Scientist: The target is a type II toxin-antitoxin system RelE/ParE family toxin: MTYQIRIPKVVQKQLQKLKEPTRQRILDSLRQMQEQPRFGNAIKMKNSEGYRLRVGDYRVLYDIDDAAQVVTIRRVAHRRDVYRAP

The starting antibody Fv, numbered sequentially along each chain, is: VH: QVQLVQSGAEVKKPGSSVKVSCKASGGSFEVYDFSWVRQAPGQGLEYLGWILPVVDDKKYNEKFKGRVTITADKSTSTAYMELSSLRSEDTAVYYCAREDFDTETNEELMYWGQGTMVTVSS VL: DVVMTQSPLSLPVTLGQPASISCRSSQSVLDDYGNTELYWFQQRPGQSPRRLIYKVSNRLSGVPDRFSGSGSGTDFTLKISRVEAEDVGVYYCMQDAQIPYTFGQGTKLEIK

This is the structural model for those sequences.
């Protein structure tokens, strides 16, 4: 089972701002979503749509479309900033 | 400084395929959006597609109906564009381009390769 | 596809005079995040294209301040307040709000 990961330009900028080793850990997590979008400590968010994955002090917010087999990354941000508008 | 160096000019027969490479230097490769754009002689610019290498996230211009394949090799920091079933109207200069976000200035930069001339003639 | 229509296609200008290039999109160029994804590029003779302006009006460092972009909705403009000899080339508007990304036809700026 393989999902296509879609990374919008806003999220591309967020990835480009990350420093090592955090960037690599987040990139590895995005690759793992291709095989299993609900892996690890991913949590379906209670009061909003989508999923949240924890990577150290960072959070990855994303949506899963199982019918299309597409995961769309919505946000990558530090835990203090992840629920703010970009 | 970021540089995009493309493979050399090619002369091809109709019906064959061409694969153009674009080697990136400077910075991390896989988090940058790589685009392919062509320009027929005396004509404007036409978008072929793009790839984000980290997760092989890619889209194509459907005008080409599956004749274009865009790939990336993270180990060599090289993006590729392959165009199959070549026709004379595919004669063009093919460019790769990379969009960068400058974290210090917040500017949305774009770097272009030098272009690769592909000539399709019988 | 979003059609980008530039006017004029040929723009002869006297040195030191202003130039104005219009770009109209056939559809919205807002992305899902509310950004207006309209860009301007310059291609000097024999060179690869270069980005001048991103997201309508943001001039990149190294681009002279005589270049400015403006517009909203589907109507956009690139202005050069005083044309210099080095400004000769073809100017393209481009959208990347919708796939496929599309360019205008180009405006060839010449010194008369």
């Amino acid at each position: 089972m393989t999902y296509q990961i879609r990374i919008p330009k806003v999220v591309q900028k967020q990835l480009q701002k990350l420093k090592e080793p955090t960037r690599q850990r987040i990139l590895d997590s995005l690759r793992q979503m291709q095989e299993q979008p609900r892996f690890g400590n991913a949590i379906k968010m209670k009061n909003s749509e989508g999923y949240r994955l924890r990577v150290g002090d960072y959070r990855v917010l994303y949506d899963i479309d199982d019918a299309a087999q597409v995961v769309t990354i919505r946000r990558v941000a530090h835990r203090r900033d992840v629920y703010r508008a970009p | 400084q970021v540089q995009l160096v493309q493979s050399g000019a090619e002369v091809k027969k109709p019906g064959s395929s061409v694969k153009v490479s674009c080697k990136a230097s400077g910075g991390s490769f896989e988090v940058y959006d790589f685009s392919w754009v062509r320009q027929a002689p005396g004509q404007g610019l036409e978008y072929l597609g793009w790839i984000l290498p980290v997760v092989d996230d890619k889209k194509y211009n459907e005008k080409f109906k599956g004749r274009v394949t865009i790939t990336a090799d993270k180990s060599t920091s090289t993006a590729y564009m392959e165009l199959s079933s070549l026709r004379s109207e595919d004669t063009a200069v093919y460019y790769c381009a990379r969009e960068d976000f400058d974290t210090e200035t917040n500017e949305e930069l774009m770097y272009w390769g030098q272009g690769t001339m592909v000539t399709v003639s019988s | 596809d979003v059609v980008m229509t530039q006017s004029p296609l040929s723009l002869p200008v006297t040195l030191g005079q202003p130039a104005s290039i219009s770009c109209r999109s056939s559809q919205s160029v807002l992305d899902d995040y509310g950004n207006t994804e309209l860009y301007w590029f310059q291609q000097r003779p024999g060179q690869s294209p270069r980005r001048l302006i991103y997201k309508v009006s943001n001039r990149l460092s190294g681009v002279p301040d005589r270049f400015s972009g403006s517009g909203s909705g589907t109507d956009f403009t690139l202005k050069i307040s005083r044309v210099e000899a080095e400004d000769v080339g073809v100017y393209y508007c481009m959208q990347d709000a919708q796939i496929p990304y599309t360019f205008g036809q180009g405006t060839k700026l010449e010194i008369k």

Colleague: All structures and binding outcomes here are computational estimates, and none has been measured.

Scientist: The first step is light D32->E in CDR-L1, where the aspartate has no stable target contact. Does it undermine what the parent does well?

Colleague: No, predicted binding keeps pace. The longer glutamate forms a salt bridge with target R74, but without a clear benefit, so the parent stays.

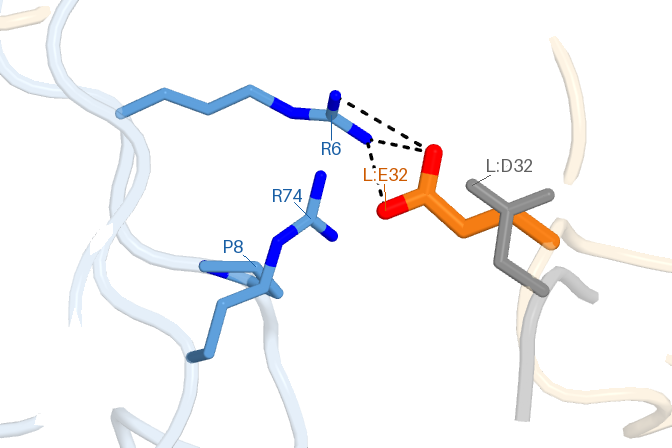
Light D32->E near target R6, P8 and R74, with the old side chain gray, the new one orange and target residues blue. Here and below, any dashes link polar atoms that lie close in one sampled model; a bond that most other predictions lack is treated as absent in the text.

Scientist: Heavy E30 in CDR-H1 lies against target L27 and salt-bridges R31. Is binding diminished with E30->Y?

Colleague: Yes, greatly, in the prediction. No reliable pose emerges, but losing the charge that pairs with target R31 is a plausible cause.

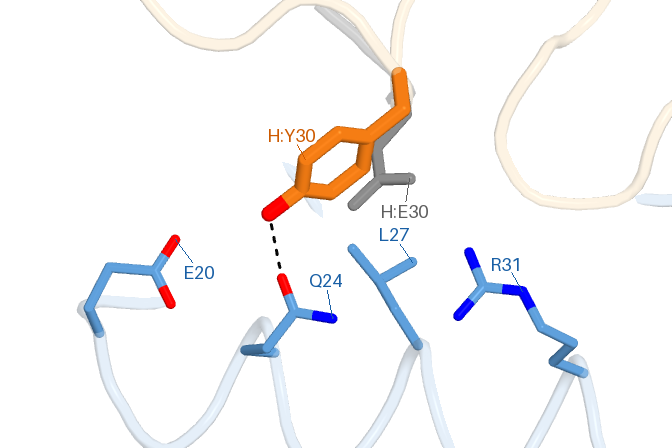
Heavy E30->Y with target E20, Q24, L27 and R31.

Scientist: Heavy D57 in CDR-H2 touches target I5 and R6 and hydrogen-bonds to the I7 backbone. Does D57->E reduce affinity?

Colleague: No, predicted affinity increases, and this becomes the parent. Glutamate keeps the target R6 and I7 contacts but leaves I5, while heavy V55 stops packing against target Q34. These contacts don't explain the gain.

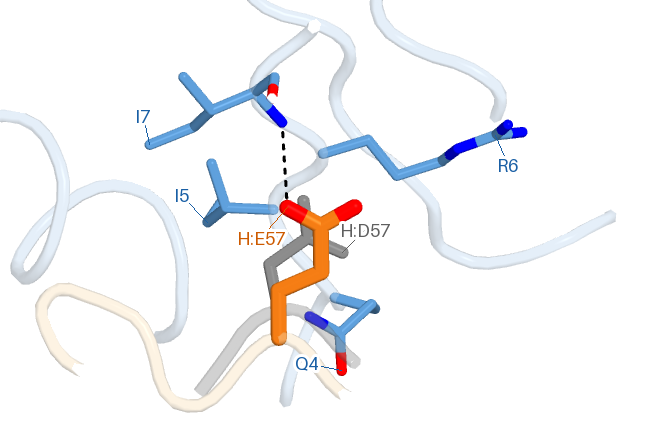
Heavy D57->E with target Q4, I5, R6 and I7.

Scientist: Heavy S28 in CDR-H1 only grazes target R23. Is S28->W harmful or helpful to the complex?

Colleague: Harmful, as modelled. Tryptophan rests against target R23 and L27, but its bulk may disturb neighbouring binder residues that already use L27.

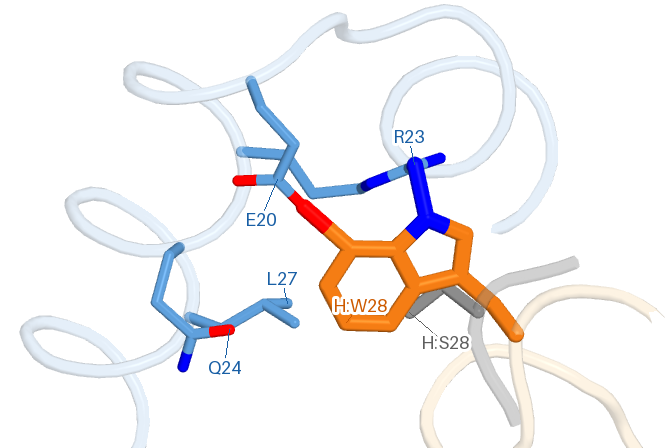
Heavy S28->W with target E20, R23, Q24 and L27.

Scientist: Heavy V54 in CDR-H2 sits against target L27. So if I introduce V54->D, does binding go down?

Colleague: Yes, predicted binding drops sharply, with no dependable pose. A carboxylate probably loses water beside that leucine and gets little in return.

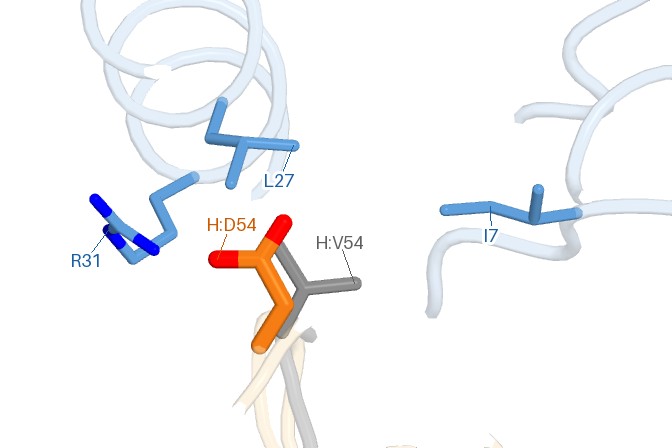
Heavy V54->D laid onto the parent's pose, with target I7, L27 and R31.

Scientist: Heavy F101 in CDR-H3 contacts target K13 and K17, and its backbone hydrogen-bonds to Q16. Is F101->W predicted to improve on the parent?

Colleague: No, it is a setback. Tryptophan retains only the target K13 contact, suggesting that the larger ring shifts the loop.

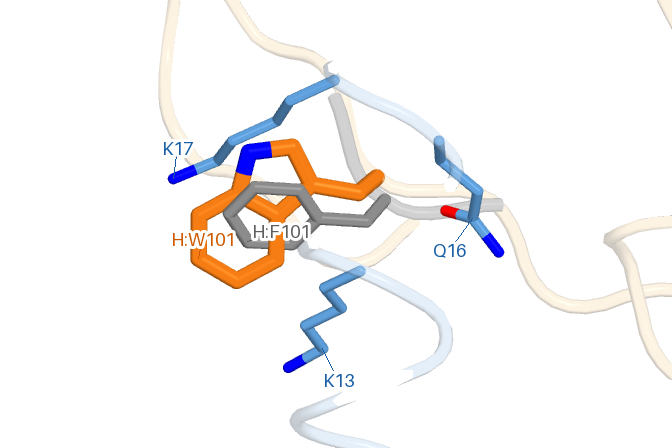
Heavy F101->W with target K13, Q16 and K17.

Scientist: Back at heavy V54, against target L27, does V54->Q undermine the parent?

Colleague: Yes, severely, by the prediction, and the binder's placement is uncertain. Glutamine is neutral, so the trouble here seems to extend beyond charge to polarity or shape.

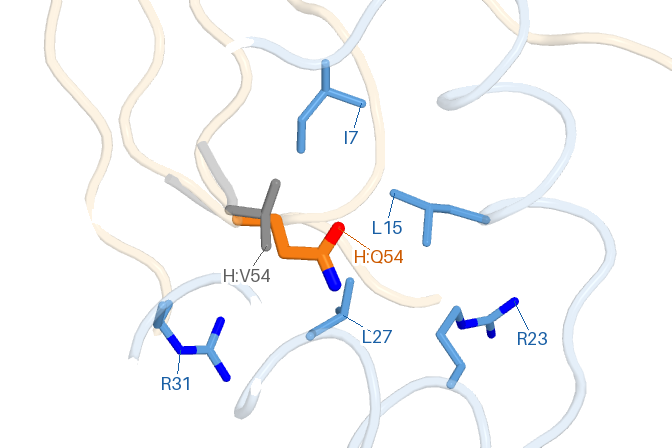
Heavy V54->Q laid onto the parent's pose, with target I7, L15, R23, L27 and R31.

Scientist: Heavy E30->D shortens the side chain that meets target L27 and R31. Is binding diminished?

Colleague: Yes, computed binding is diminished. Aspartate pairs with target R23 instead, giving up L27 and R31, and heavy V55 loses target L30. Reach appears to matter as well as charge.

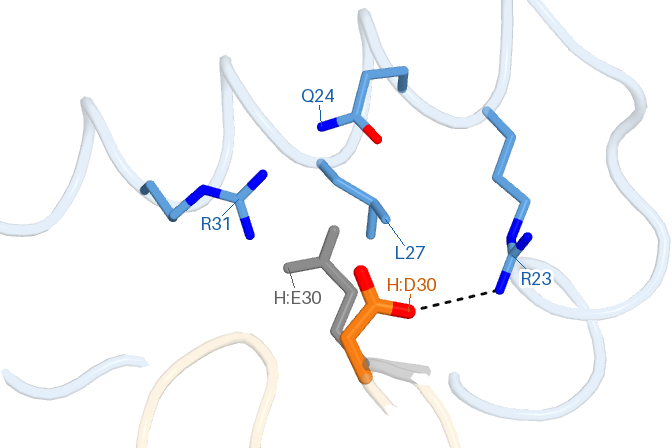
Heavy E30->D with target R23, Q24, L27 and R31.

Scientist: Light D32 still lacks a stable contact. With heavy E57 now in the parent, does light D32->E reduce affinity?

Colleague: No, predicted affinity rises, and the substitution is carried forward. Glutamate now salt-bridges target R6 as well as R74. Heavy E57 also touches that R6 and may position it, which could explain why the same substitution is neutral in the starting design.

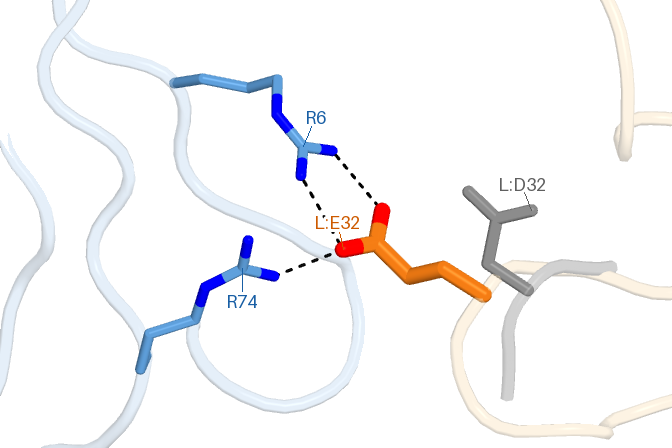
Light D32->E with target R6 and R74.

Scientist: Heavy F101->D replaces the ring lying against target K13 and K17, beside the backbone bond to Q16. Harmful or helpful?

Colleague: Very harmful in the prediction, which gives no trustworthy pose. Lysines might seem to invite an acid, but their hydrocarbon stems probably suit a well-fitted ring better.

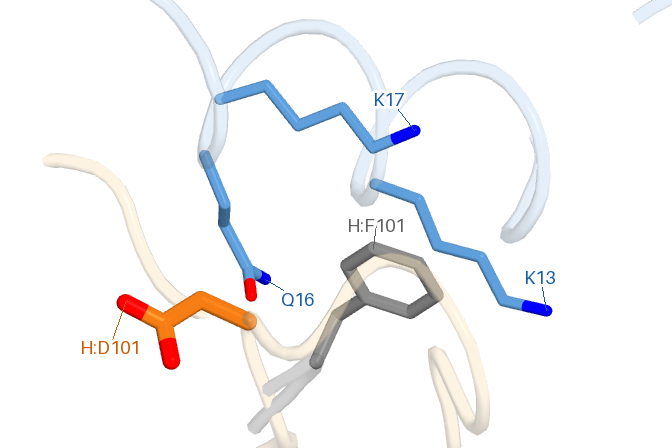
Heavy F101->D laid onto the parent's pose, with target K13, Q16 and K17.

Scientist: Heavy D33 in CDR-H1 just brushes target Q12. If I introduce D33->N, does binding go down?

Colleague: No, predicted binding goes up substantially, making this the parent. Asparagine still hardly reaches target Q12, but heavy N106 gains a hydrogen bond to target K17. Removing a poorly paired charge may ease burial or let CDR-H3 settle, though the local contacts don't establish that.

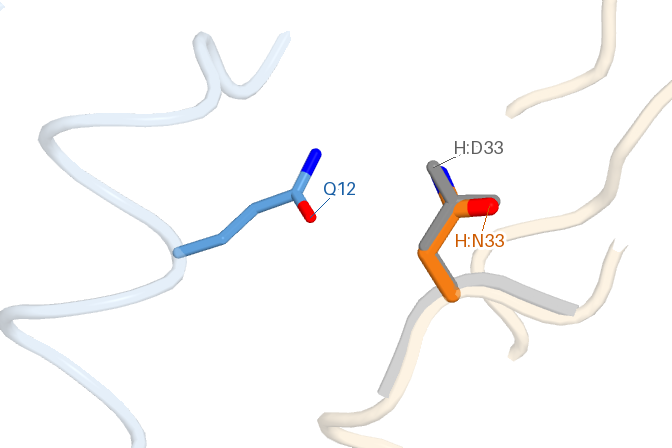
Heavy D33->N with target Q12.

Scientist: Heavy V55 in CDR-H2 nestles among target I5, I7 and L30, its backbone hydrogen-bonding to Q34. Is V55->D a predicted improvement?

Colleague: No, it is far worse, and no convincing pose remains. Burying a charge in that hydrophobic patch is probably too costly.

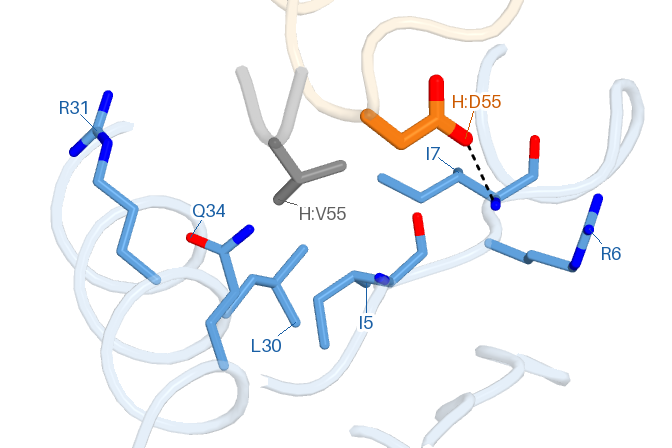
Heavy V55->D with target I5, I7, L30 and Q34.

Scientist: Heavy V54->Y puts a ring where valine meets target L27. Does that undermine the parent?

Colleague: Yes, modelled binding is much weaker. Tyrosine still touches target L27, while light E32 gains contact with target P8 and light Y33 hydrogen-bonds to the target R74 backbone. Such distant changes suggest that the ring tilts the binder into a poorer fit.

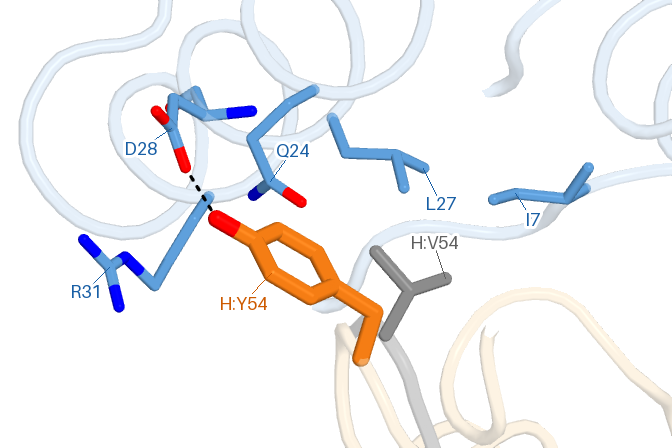
Heavy V54->Y with target I7, Q24, L27, D28 and R31.

Scientist: Heavy V31 in CDR-H1 touches target Q16 and L27, with a backbone hydrogen bond to Q16. Is binding diminished with V31->I?

Colleague: No, it is predicted to be undiminished. Isoleucine keeps those contacts and adds target R23. The extra carbon seems merely tolerated, and the parent stays.

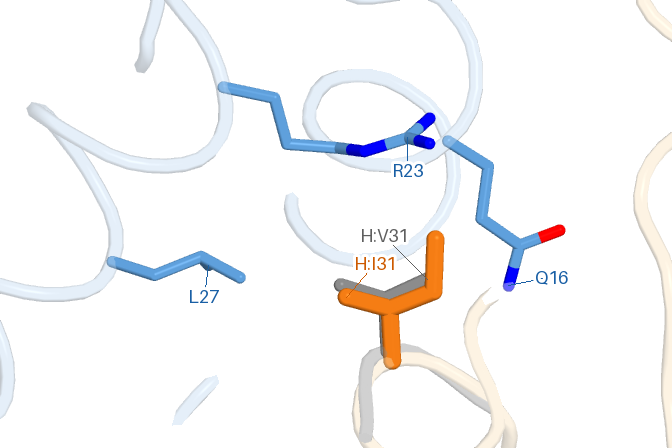
Heavy V31->I with target Q16, R23 and L27.

Scientist: Light N35 in CDR-L1 makes no consistent target contact. Does N35->A reduce affinity?

Colleague: No, predicted affinity seems steady. Alanine makes none either, so this side chain probably contributes little. The parent keeps asparagine.

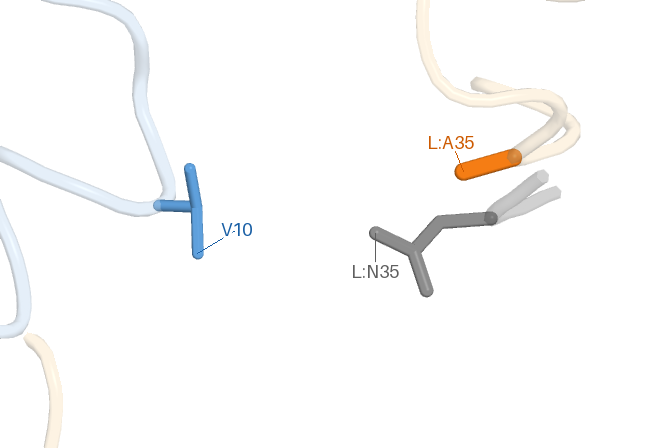
Light N35->A with target V10.

Scientist: Heavy E99 in CDR-H3 forms a salt bridge with target K9. Is E99->D harmful or helpful?

Colleague: Neither; it is computed to be roughly neutral and is not kept. Aspartate loses the bridge and only skims target Q16, and heavy N106 loses its bond to target K17. Light E37 and D96 may be enough to satisfy target K9. The result also suggests that the heavy N106 bond alone does not explain the gain from heavy D33->N.

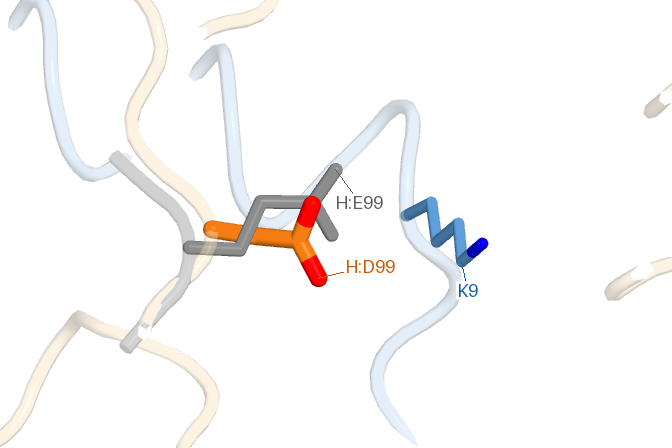
Heavy E99->D with target K9.

Scientist: Which design ranks best overall?

Colleague: Heavy D33->N + heavy D57->E + light D32->E, predicted to bind far better than the start, with a confidently modelled interface: VH: QVQLVQSGAEVKKPGSSVKVSCKASGGSFEVYNFSWVRQAPGQGLEYLGWILPVVDEKKYNEKFKGRVTITADKSTSTAYMELSSLRSEDTAVYYCAREDFDTETNEELMYWGQGTMVTVSS VL: DVVMTQSPLSLPVTLGQPASISCRSSQSVLDEYGNTELYWFQQRPGQSPRRLIYKVSNRLSGVPDRFSGSGSGTDFTLKISRVEAEDVGVYYCMQDAQIPYTFGQGTKLEIK

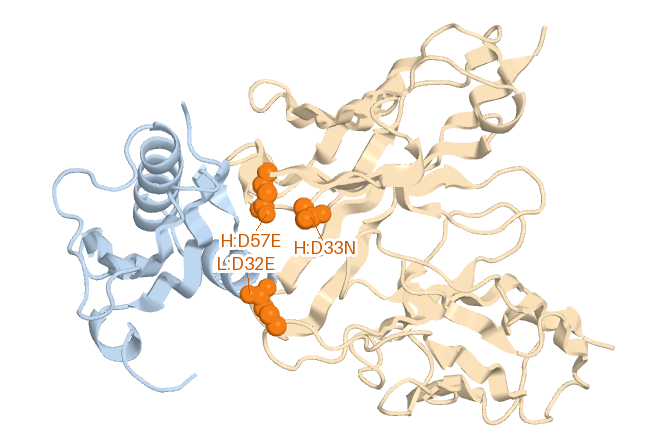
The whole final complex, target pale blue and binder pale orange, with side chains that differ from the start as orange spheres.

Scientist: What does this target want from a binder?

Colleague: The predictions favor compact hydrophobic side chains at heavy 54 and 55, against target I5, I7, L27 and L30, and phenylalanine at heavy 101, against target K13 and Q16. They favor glutamate's reach at heavy 30, for target R31, and at heavy 57 together with light 32, around target R6. Heavy 33 does better as neutral asparagine, while heavy 31 and 99 tolerate conservative substitutions.

Although this target surface is rich in lysine and arginine, the predictions argue against acids at heavy 54, 55 and 101. They also disfavor glutamine at heavy 54 and added aromatic bulk at heavy 28, 30, 54 and 101, even where it brings new contacts.